# A minibinder against a cytochrome c domain protein from Pseudomonadota

The binder covers a mostly helical surface on a cytochrome c domain-containing protein from Pseudomonadota. Two separate stretches of the target chain form this site, mixing hydrophobic side chains with polar ones. All structures and outcomes here are computed, and none has been checked by experiment.

Target sequence: MRRSKRCLLSLTLLLAVASGSLLEPALAGDATAVRDKVRTLCQNCHGENGVAVLHGAANLSGQQREYLREQLRAYRSGRRQDAQMNIVAKTLTDADIENFADWYSTIKVTVETPK

Starting binder sequence: MPRKLRFKFKYDGKERKISIDEDVVERFFTNPNAVPEFELDGNRFYVLIFPLSEEDKYRVMIFKEDPSGALTHIATAEAELEEE

Co-folded model of the target and the binder:
Amino acid sequence: MRRSKRCLLSLTLLLAVASGSLLEPALAGDATAVRDKVRTLCQNCHGENGVAVLHGAANLSGQQREYLREQLRAYRSGRRQDAQMNIVAKTLTDADIENFADWYSTIKVTVETPK
Amino acid sequence: MPRKLRFKFKYDGKERKISIDEDVVERFFTNPNAVPEFELDGNRFYVLIFPLSEEDKYRVMIFKEDPSGALTHIATAEAELEEE
């Protein structure tokens, strides 16, 4: 009986420590900060949900993360030319670019094909 | 006289008032690469302009260029086309 109780306590402590050791940064804070930057920098053209509201702007929702990242880098460097996106992209840090690529690429898109 | 797009924003601790001629606004909407510029206190600024649902009302995003060519988003403001 004493060995089984000690084993159970040890397992409980390991689970508690493992749970405590996996204490992650507040994801709500990070998601809120990304959402606020999307609203400030992106939504006037691409919508908050990545469905374009400005004529000629691309839809971004569900595009591949690596594509979005590389295009934002290309706009920032001037390798891809668009005067408006070049201006916006030149305000972005590398962290901003990663966050925006993750934000838009993780938006779920449902498609309906023509009949 | 043609109308002007008028807006206000805080910069360097002061409220600043900017006017952009309507023909500059129209050129931007017909050629989005013709981004409006202005100078203030020896610095260059760029303005992106977005129509709102109300007629003659717009949202503007204001960016400052530093000497290295890097840009900072300074403000977003509402703007209106007004006669002189």

One stretch of the target supplies Thr40, Leu41, Asn44 and Cys45. The other supplies Ala83, Gln84, Ile87, Val88, Lys90 and Thr91, preceded by Asp82 in a loop. The 84-residue binder meets them with strands 4 to 6, helix 1 and a loop. Every swap is in the binder, and each design is built on and compared with the reference, the best design so far.

## Design 1: p.Val35Leu

Val35, in the binder's loop, rests against target Ala83 and Ile87. With leucine here, the design is a poorer predicted binder. Leu35 keeps the same partners, and binder Arg59 gains packing against target Asn44, so the contacts do not explain the decline. The longer side chain may fit less comfortably.

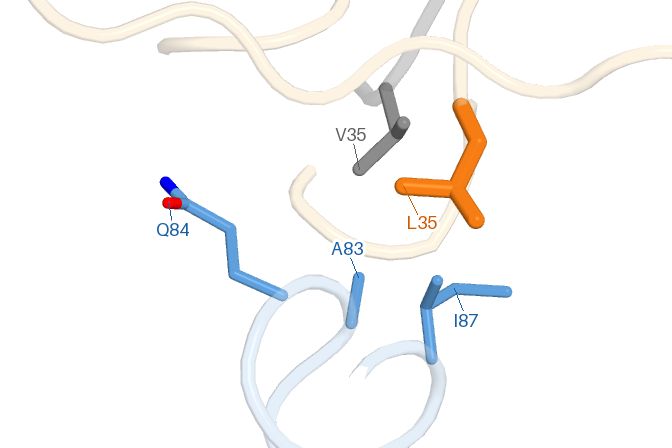
The p.Val35Leu swap beside target Ala83, Gln84 and Ile87, with the old side chain gray, the new one orange and target residues blue. The close-ups each come from a single predicted structure, whose polar contacts are dashed; some don't hold up in repeat predictions, and the text doesn't count them.

## Design 2: p.Pro32Leu and p.Val35Phe

Both swaps fall in the binder's loop, where Pro32 grazes target Ala83 and Gln84, and Val35 contacts Ala83 and Ile87. Predicted binding is sharply reduced. The binder finds no reliable placement, so there are no new contacts to read. Added bulk or the loss of proline's rigidity could be responsible, and this pair cannot separate the two.

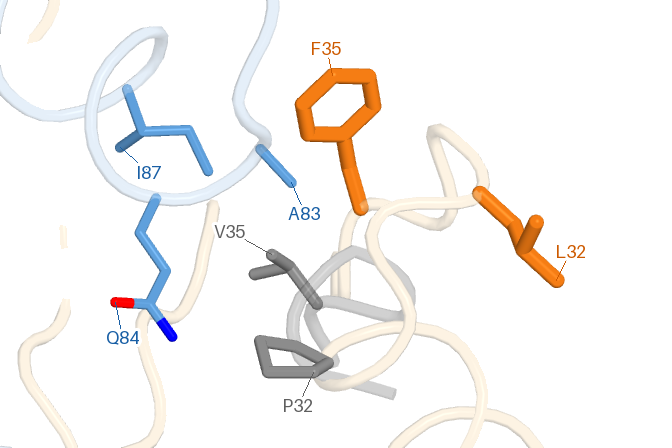
The p.Pro32Leu and p.Val35Phe swaps near target Ala83, Gln84 and Ile87.

## Design 3: p.His73Leu

His73, on binder strand 6, lies against target Leu41. Replacing it with leucine reduces predicted binding. Leu73 still touches Leu41, so a hydrophobic partner is evidently not all this spot needs. A flat ring or a polar group may matter.

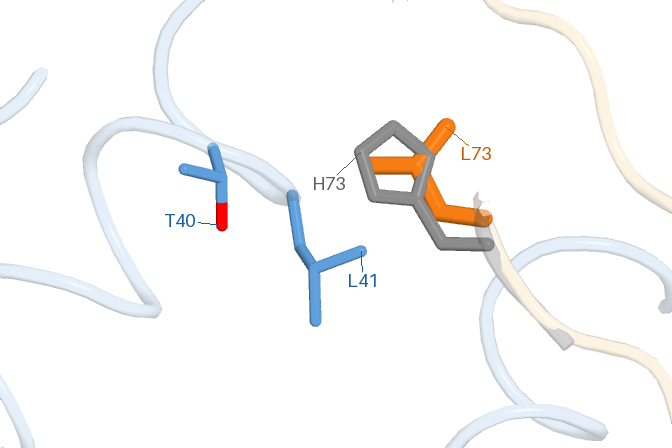
The p.His73Leu swap beside target Thr40 and Leu41.

## Design 4: p.Val35Phe

Phenylalanine now goes in alone for binder Val35, the neighbor of target Ala83 and Ile87. The result is a far poorer predicted binder, again without a dependable pose. This swap is therefore enough to cause a loss like that of design 2. Leucine hurts and phenylalanine hurts more, which suggests that space here is limited.

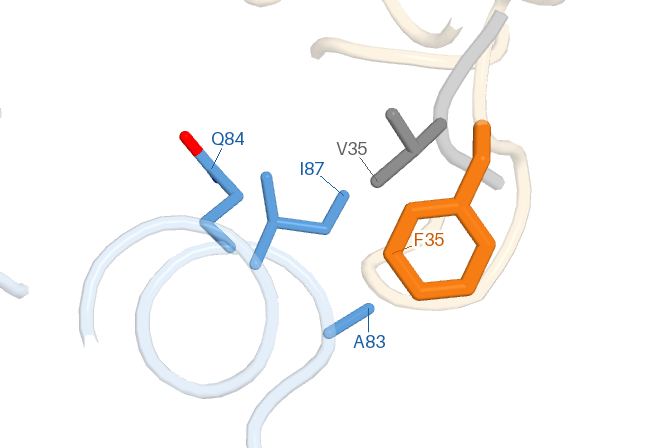
The p.Val35Phe variant laid onto the reference pose, with target Ala83, Gln84 and Ile87.

## Design 5: p.Phe63Ala

Phe63, on binder strand 5, covers target Ile87 and Thr91. With alanine in its place, predicted binding falls steeply. Ala63 hardly reaches either residue. Binder Leu48 picks up target Ile87, binder Met61 picks up target Val88, and binder Thr76 forms a hydrogen bond to the backbone of target Thr40. These gains apparently cannot replace the nonpolar surface that the ring buried.

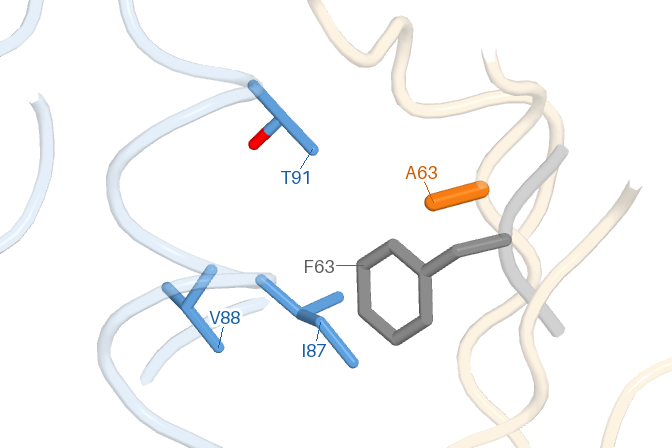
The p.Phe63Ala swap facing target Ile87, Val88 and Thr91.

## Design 6: p.Leu48Phe and p.Arg59Lys

Leu48, on binder strand 4, leans on target Gln84, while Arg59, on strand 5, hydrogen-bonds to target Asn44. The double swap is a better predicted binder and becomes the reference. Phe48 keeps Gln84 and extends to target Ile87 and Val88, and Lys59 preserves the bond to Asn44. Wider hydrophobic coverage by the ring is a plausible reason, but neither swap is tested alone, so the gain belongs to the pair.

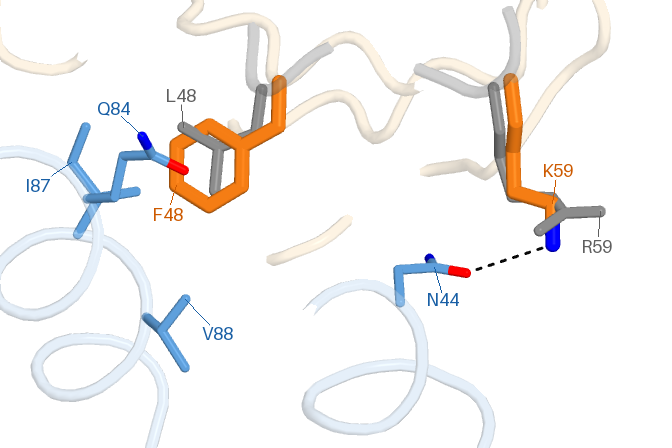
The p.Leu48Phe and p.Arg59Lys swaps with target Asn44, Gln84, Ile87 and Val88.

## Design 7: p.Asn33Lys and p.Phe50Leu

In the binder, loop residue Asn33 touches target Ala83, and Phe50 on strand 4 lies over target Asn44 and Cys45. Predicted binding is reduced. Lys33 only brushes Ala83, whereas Leu50 keeps both partners and adds target Leu54. The looser loop contact or the missing ring could each account for the decline.

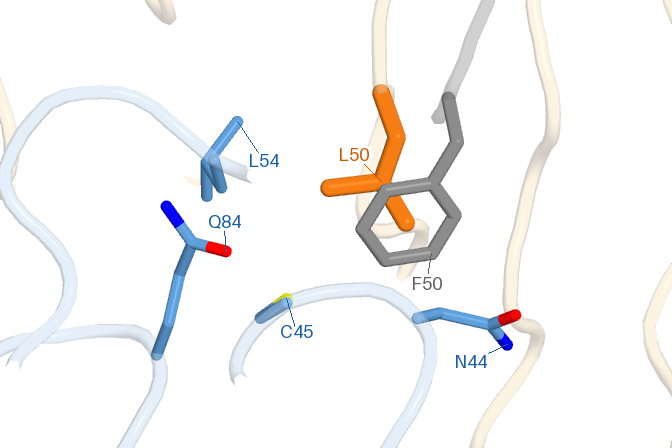
The p.Phe50Leu swap with target Asn44, Cys45, Leu54 and Gln84.

## Design 8: p.Phe50Leu and p.Phe63Ile

Aliphatic side chains replace two binder rings: Phe50, over target Asn44 and Cys45, and Phe63, over target Ile87 and Thr91. This design is a much poorer predicted binder. Leu50 loses Cys45, while Ile63 contacts Ile87, Val88 and Thr91.

Elsewhere, binder Phe29 gains target Leu54, and binder Ala34 and Val35 engage target Gln84. The hydrogen bonds from the binder's Pro32 backbone to Gln84 and from its Lys59 to Asn44 disappear, as does its Asn33 contact with Ala83. Such scattered changes suggest that the binder shifts when both rings go.

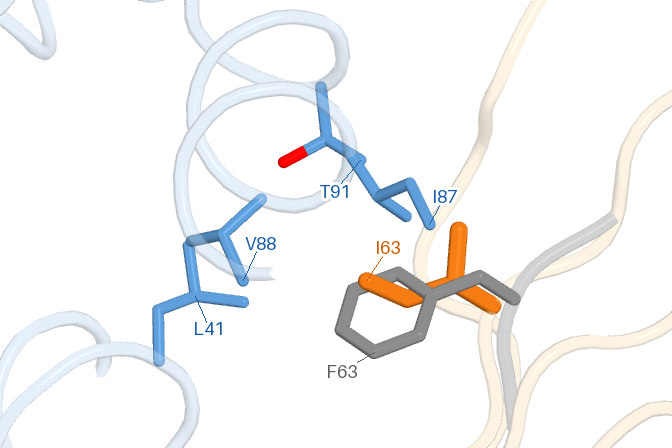
The p.Phe63Ile swap with target Leu41, Ile87, Val88 and Thr91.

## Design 9: p.Phe28Glu and p.Val35Arg

Charged residues replace Phe28, which meets target Gln84 from binder helix 1, and Val35, beside target Ala83 and Ile87. A large drop in predicted binding follows. Glu28 has no stable partner on the target, while Arg35 still touches Ala83 and Ile87. Binder Lys59 gains packing on target Asn44, but binder Pro32 loses its backbone bond to Gln84. Both the lost ring and a bulky charge against nonpolar residues could contribute.

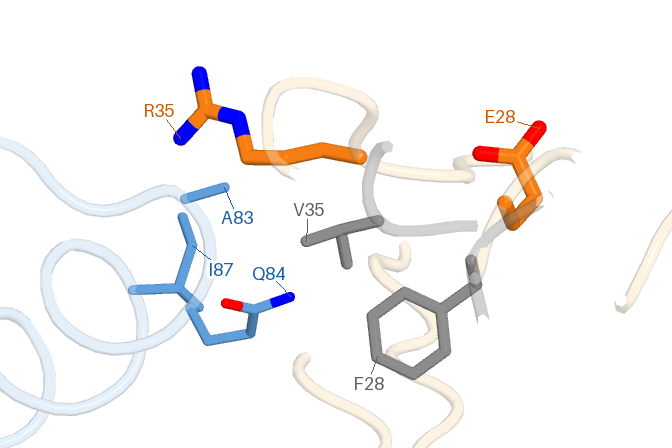
The p.Phe28Glu and p.Val35Arg swaps near target Ala83, Gln84 and Ile87.

## Design 10: p.Phe48Tyr and p.Leu71Tyr

Tyrosine replaces binder Phe48, which spans target Gln84, Ile87 and Val88, and binder Leu71, which reaches target Ile87 and Lys90 from strand 6. Predicted binding is greatly reduced, and the complex has no trustworthy arrangement. Either tyrosine might crowd the area around Ile87, but this design cannot say which.

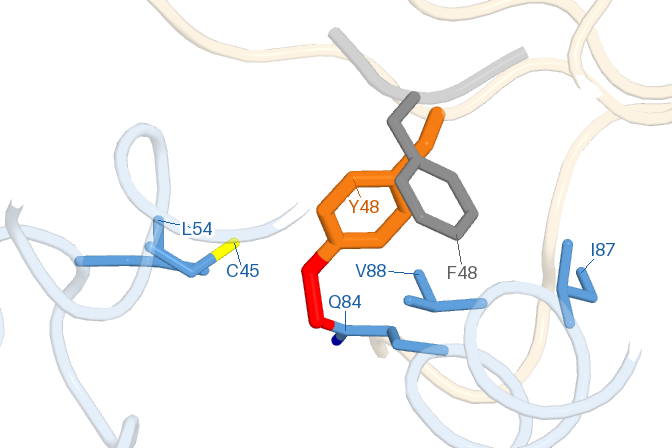
The p.Phe48Tyr swap with target Cys45, Leu54, Gln84, Ile87 and Val88.

## Design 11: p.Arg16Lys

Arg16, on binder strand 2, makes no lasting contact with the target. With lysine here, predicted binding is essentially unchanged, and the reference stays. Lys16 also keeps clear of the target, so the swap probably just exchanges one positive charge for another outside the interface.

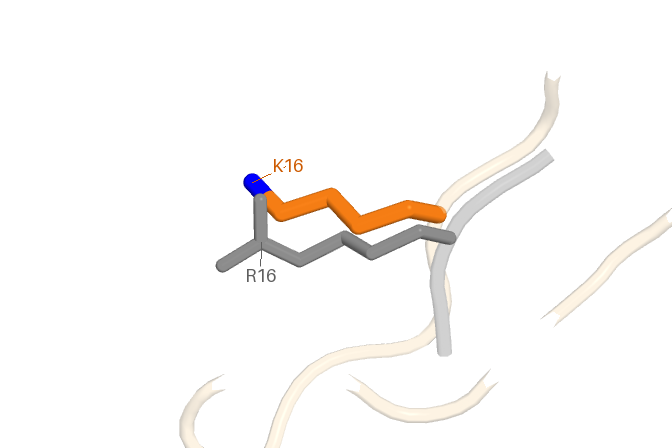
The p.Arg16Lys swap, with no target residue close enough to be drawn.

## Design 12: p.His73Tyr

In the current reference, binder His73 touches both Thr40 and Leu41 of the target. Tyrosine improves predicted binding, and this design becomes the reference. Tyr73 has the same partners, so the contacts alone do not explain the gain. A larger flat ring with a polar tip may cover this partly polar patch better, which would also fit the decline with leucine in design 3.

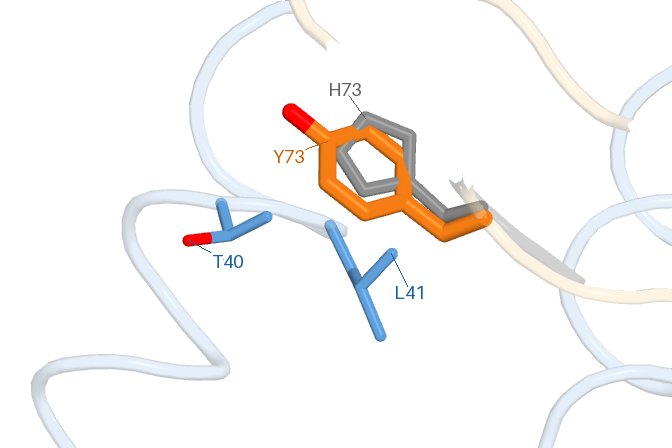
The p.His73Tyr swap against target Thr40 and Leu41.

## Design 13: p.Pro32Glu

Binder Pro32 hydrogen-bonds through its backbone to target Gln84. The glutamate variant is a poorer predicted binder. Glu32 sits close to target Asp82, and contacts are lost between binder Asn33 and target Ala83 and between binder Phe63 and target Val88. Repulsion between the negative charges is a likely cause, perhaps alongside a more flexible loop.

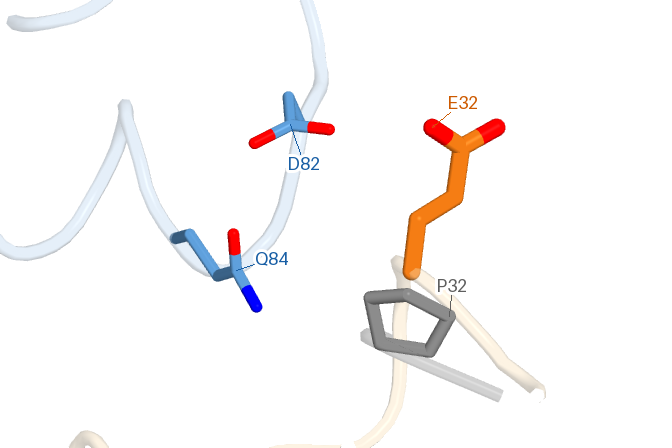
The p.Pro32Glu swap near target Asp82 and Gln84.

## Design 14: p.Phe48Tyr

This single swap adds a hydroxyl to binder Phe48, the ring against target Gln84, Ile87 and Val88. Predicted binding drops sharply, leaving no credible pose. The hydroxyl may lack room, or be buried without a hydrogen-bond partner. This swap could explain design 10 by itself, so the effect of p.Leu71Tyr remains unknown.

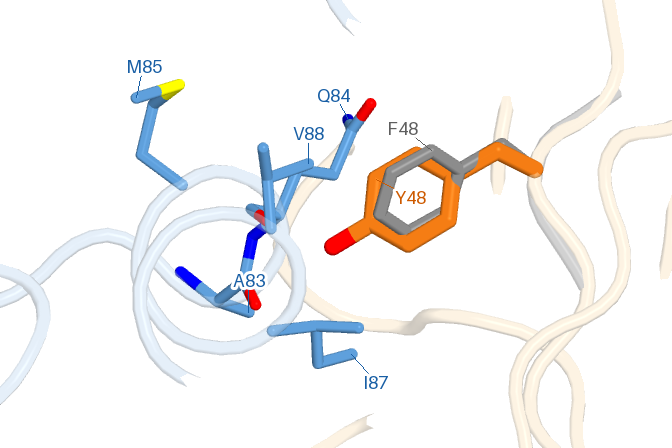
The p.Phe48Tyr variant laid onto the reference pose, with target Ala83, Gln84, Met85, Ile87 and Val88.

## Design 15: p.Lys59Phe and p.Phe63Met

On binder strand 5, Lys59 hydrogen-bonds to target Asn44, and Phe63 now covers target Ile87, Val88 and Thr91. Swapping both gives a far poorer predicted binder whose placement is uncertain. Phenylalanine's side chain cannot make lysine's hydrogen bond, and flexible methionine lacks a ring's broad face. Either loss could be responsible.

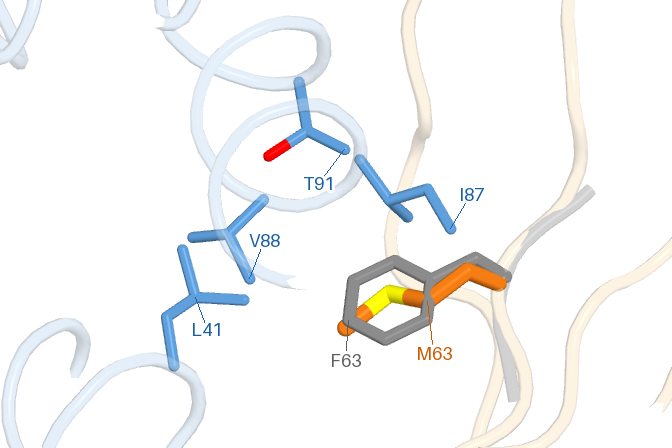
The p.Phe63Met variant laid onto the reference pose, with target Leu41, Ile87, Val88 and Thr91.

## Design 16: p.Phe48Val

Valine replaces binder Phe48, whose ring reaches target Gln84, Ile87 and Val88. Predicted binding is heavily reduced. Val48 keeps Gln84 and Ile87 but falls short of Val88. The binder also loses its Pro32 bond to Gln84, its Asn33 contact with Ala83 and its Lys59 bond to Asn44. The ring probably fills a space that helps seat the whole interface.

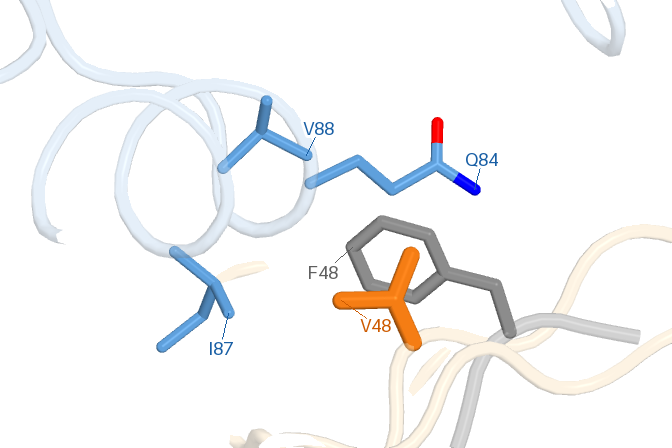
The p.Phe48Val swap with target Gln84, Ile87 and Val88.

## The final design

The best design overall is design 12, which carries p.Leu48Phe, p.Arg59Lys and p.His73Tyr. It is a far better predicted binder than the starting design, and its interface is modelled with confidence.

Final binder sequence: MPRKLRFKFKYDGKERKISIDEDVVERFFTNPNAVPEFELDGNRFYVFIFPLSEEDKYKVMIFKEDPSGALTYIATAEAELEEE

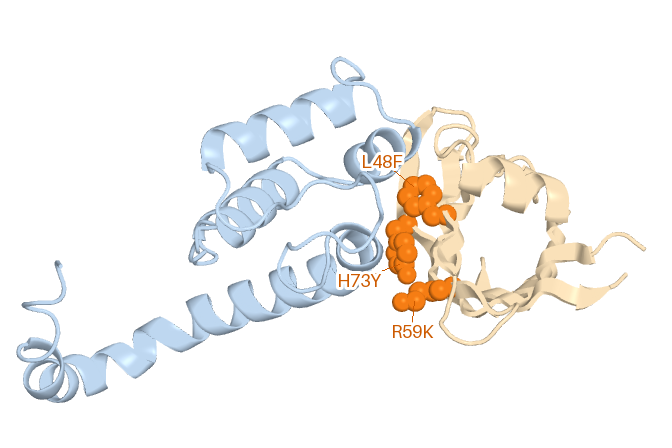
The whole final complex, with the target pale blue, the binder pale orange and side chains that differ from the start as orange spheres.

## What this target wants from a binder

The predictions favor nonpolar rings over target Ile87 and Val88, supplied by binder Phe48 and Phe63. Position 48 appears to need a close fit, since both valine and tyrosine fare much worse. Every design that replaces Phe63 also fares much worse, though only alanine is tested alone. Binder Tyr46 and Leu71 complete the packing around Ile87, but their individual importance is untested.

On the target's other stretch, the predictions favor tyrosine at binder position 73, over Thr40 and Leu41, with Met61 alongside. Lysine or arginine at binder position 59 can hydrogen-bond to target Asn44. Binder Phe50, over target Asn44 and Cys45, and Phe28, against target Gln84, seem worth keeping, although the evidence comes only from paired swaps.

In the binder's loop, the predictions favor compact Val35 beside target Ala83 and Ile87, and Pro32 beside Gln84. They argue against extra bulk at position 35, a negative charge near target Asp82, a hydroxyl on the ring at position 48, and smaller side chains in place of the central phenylalanines.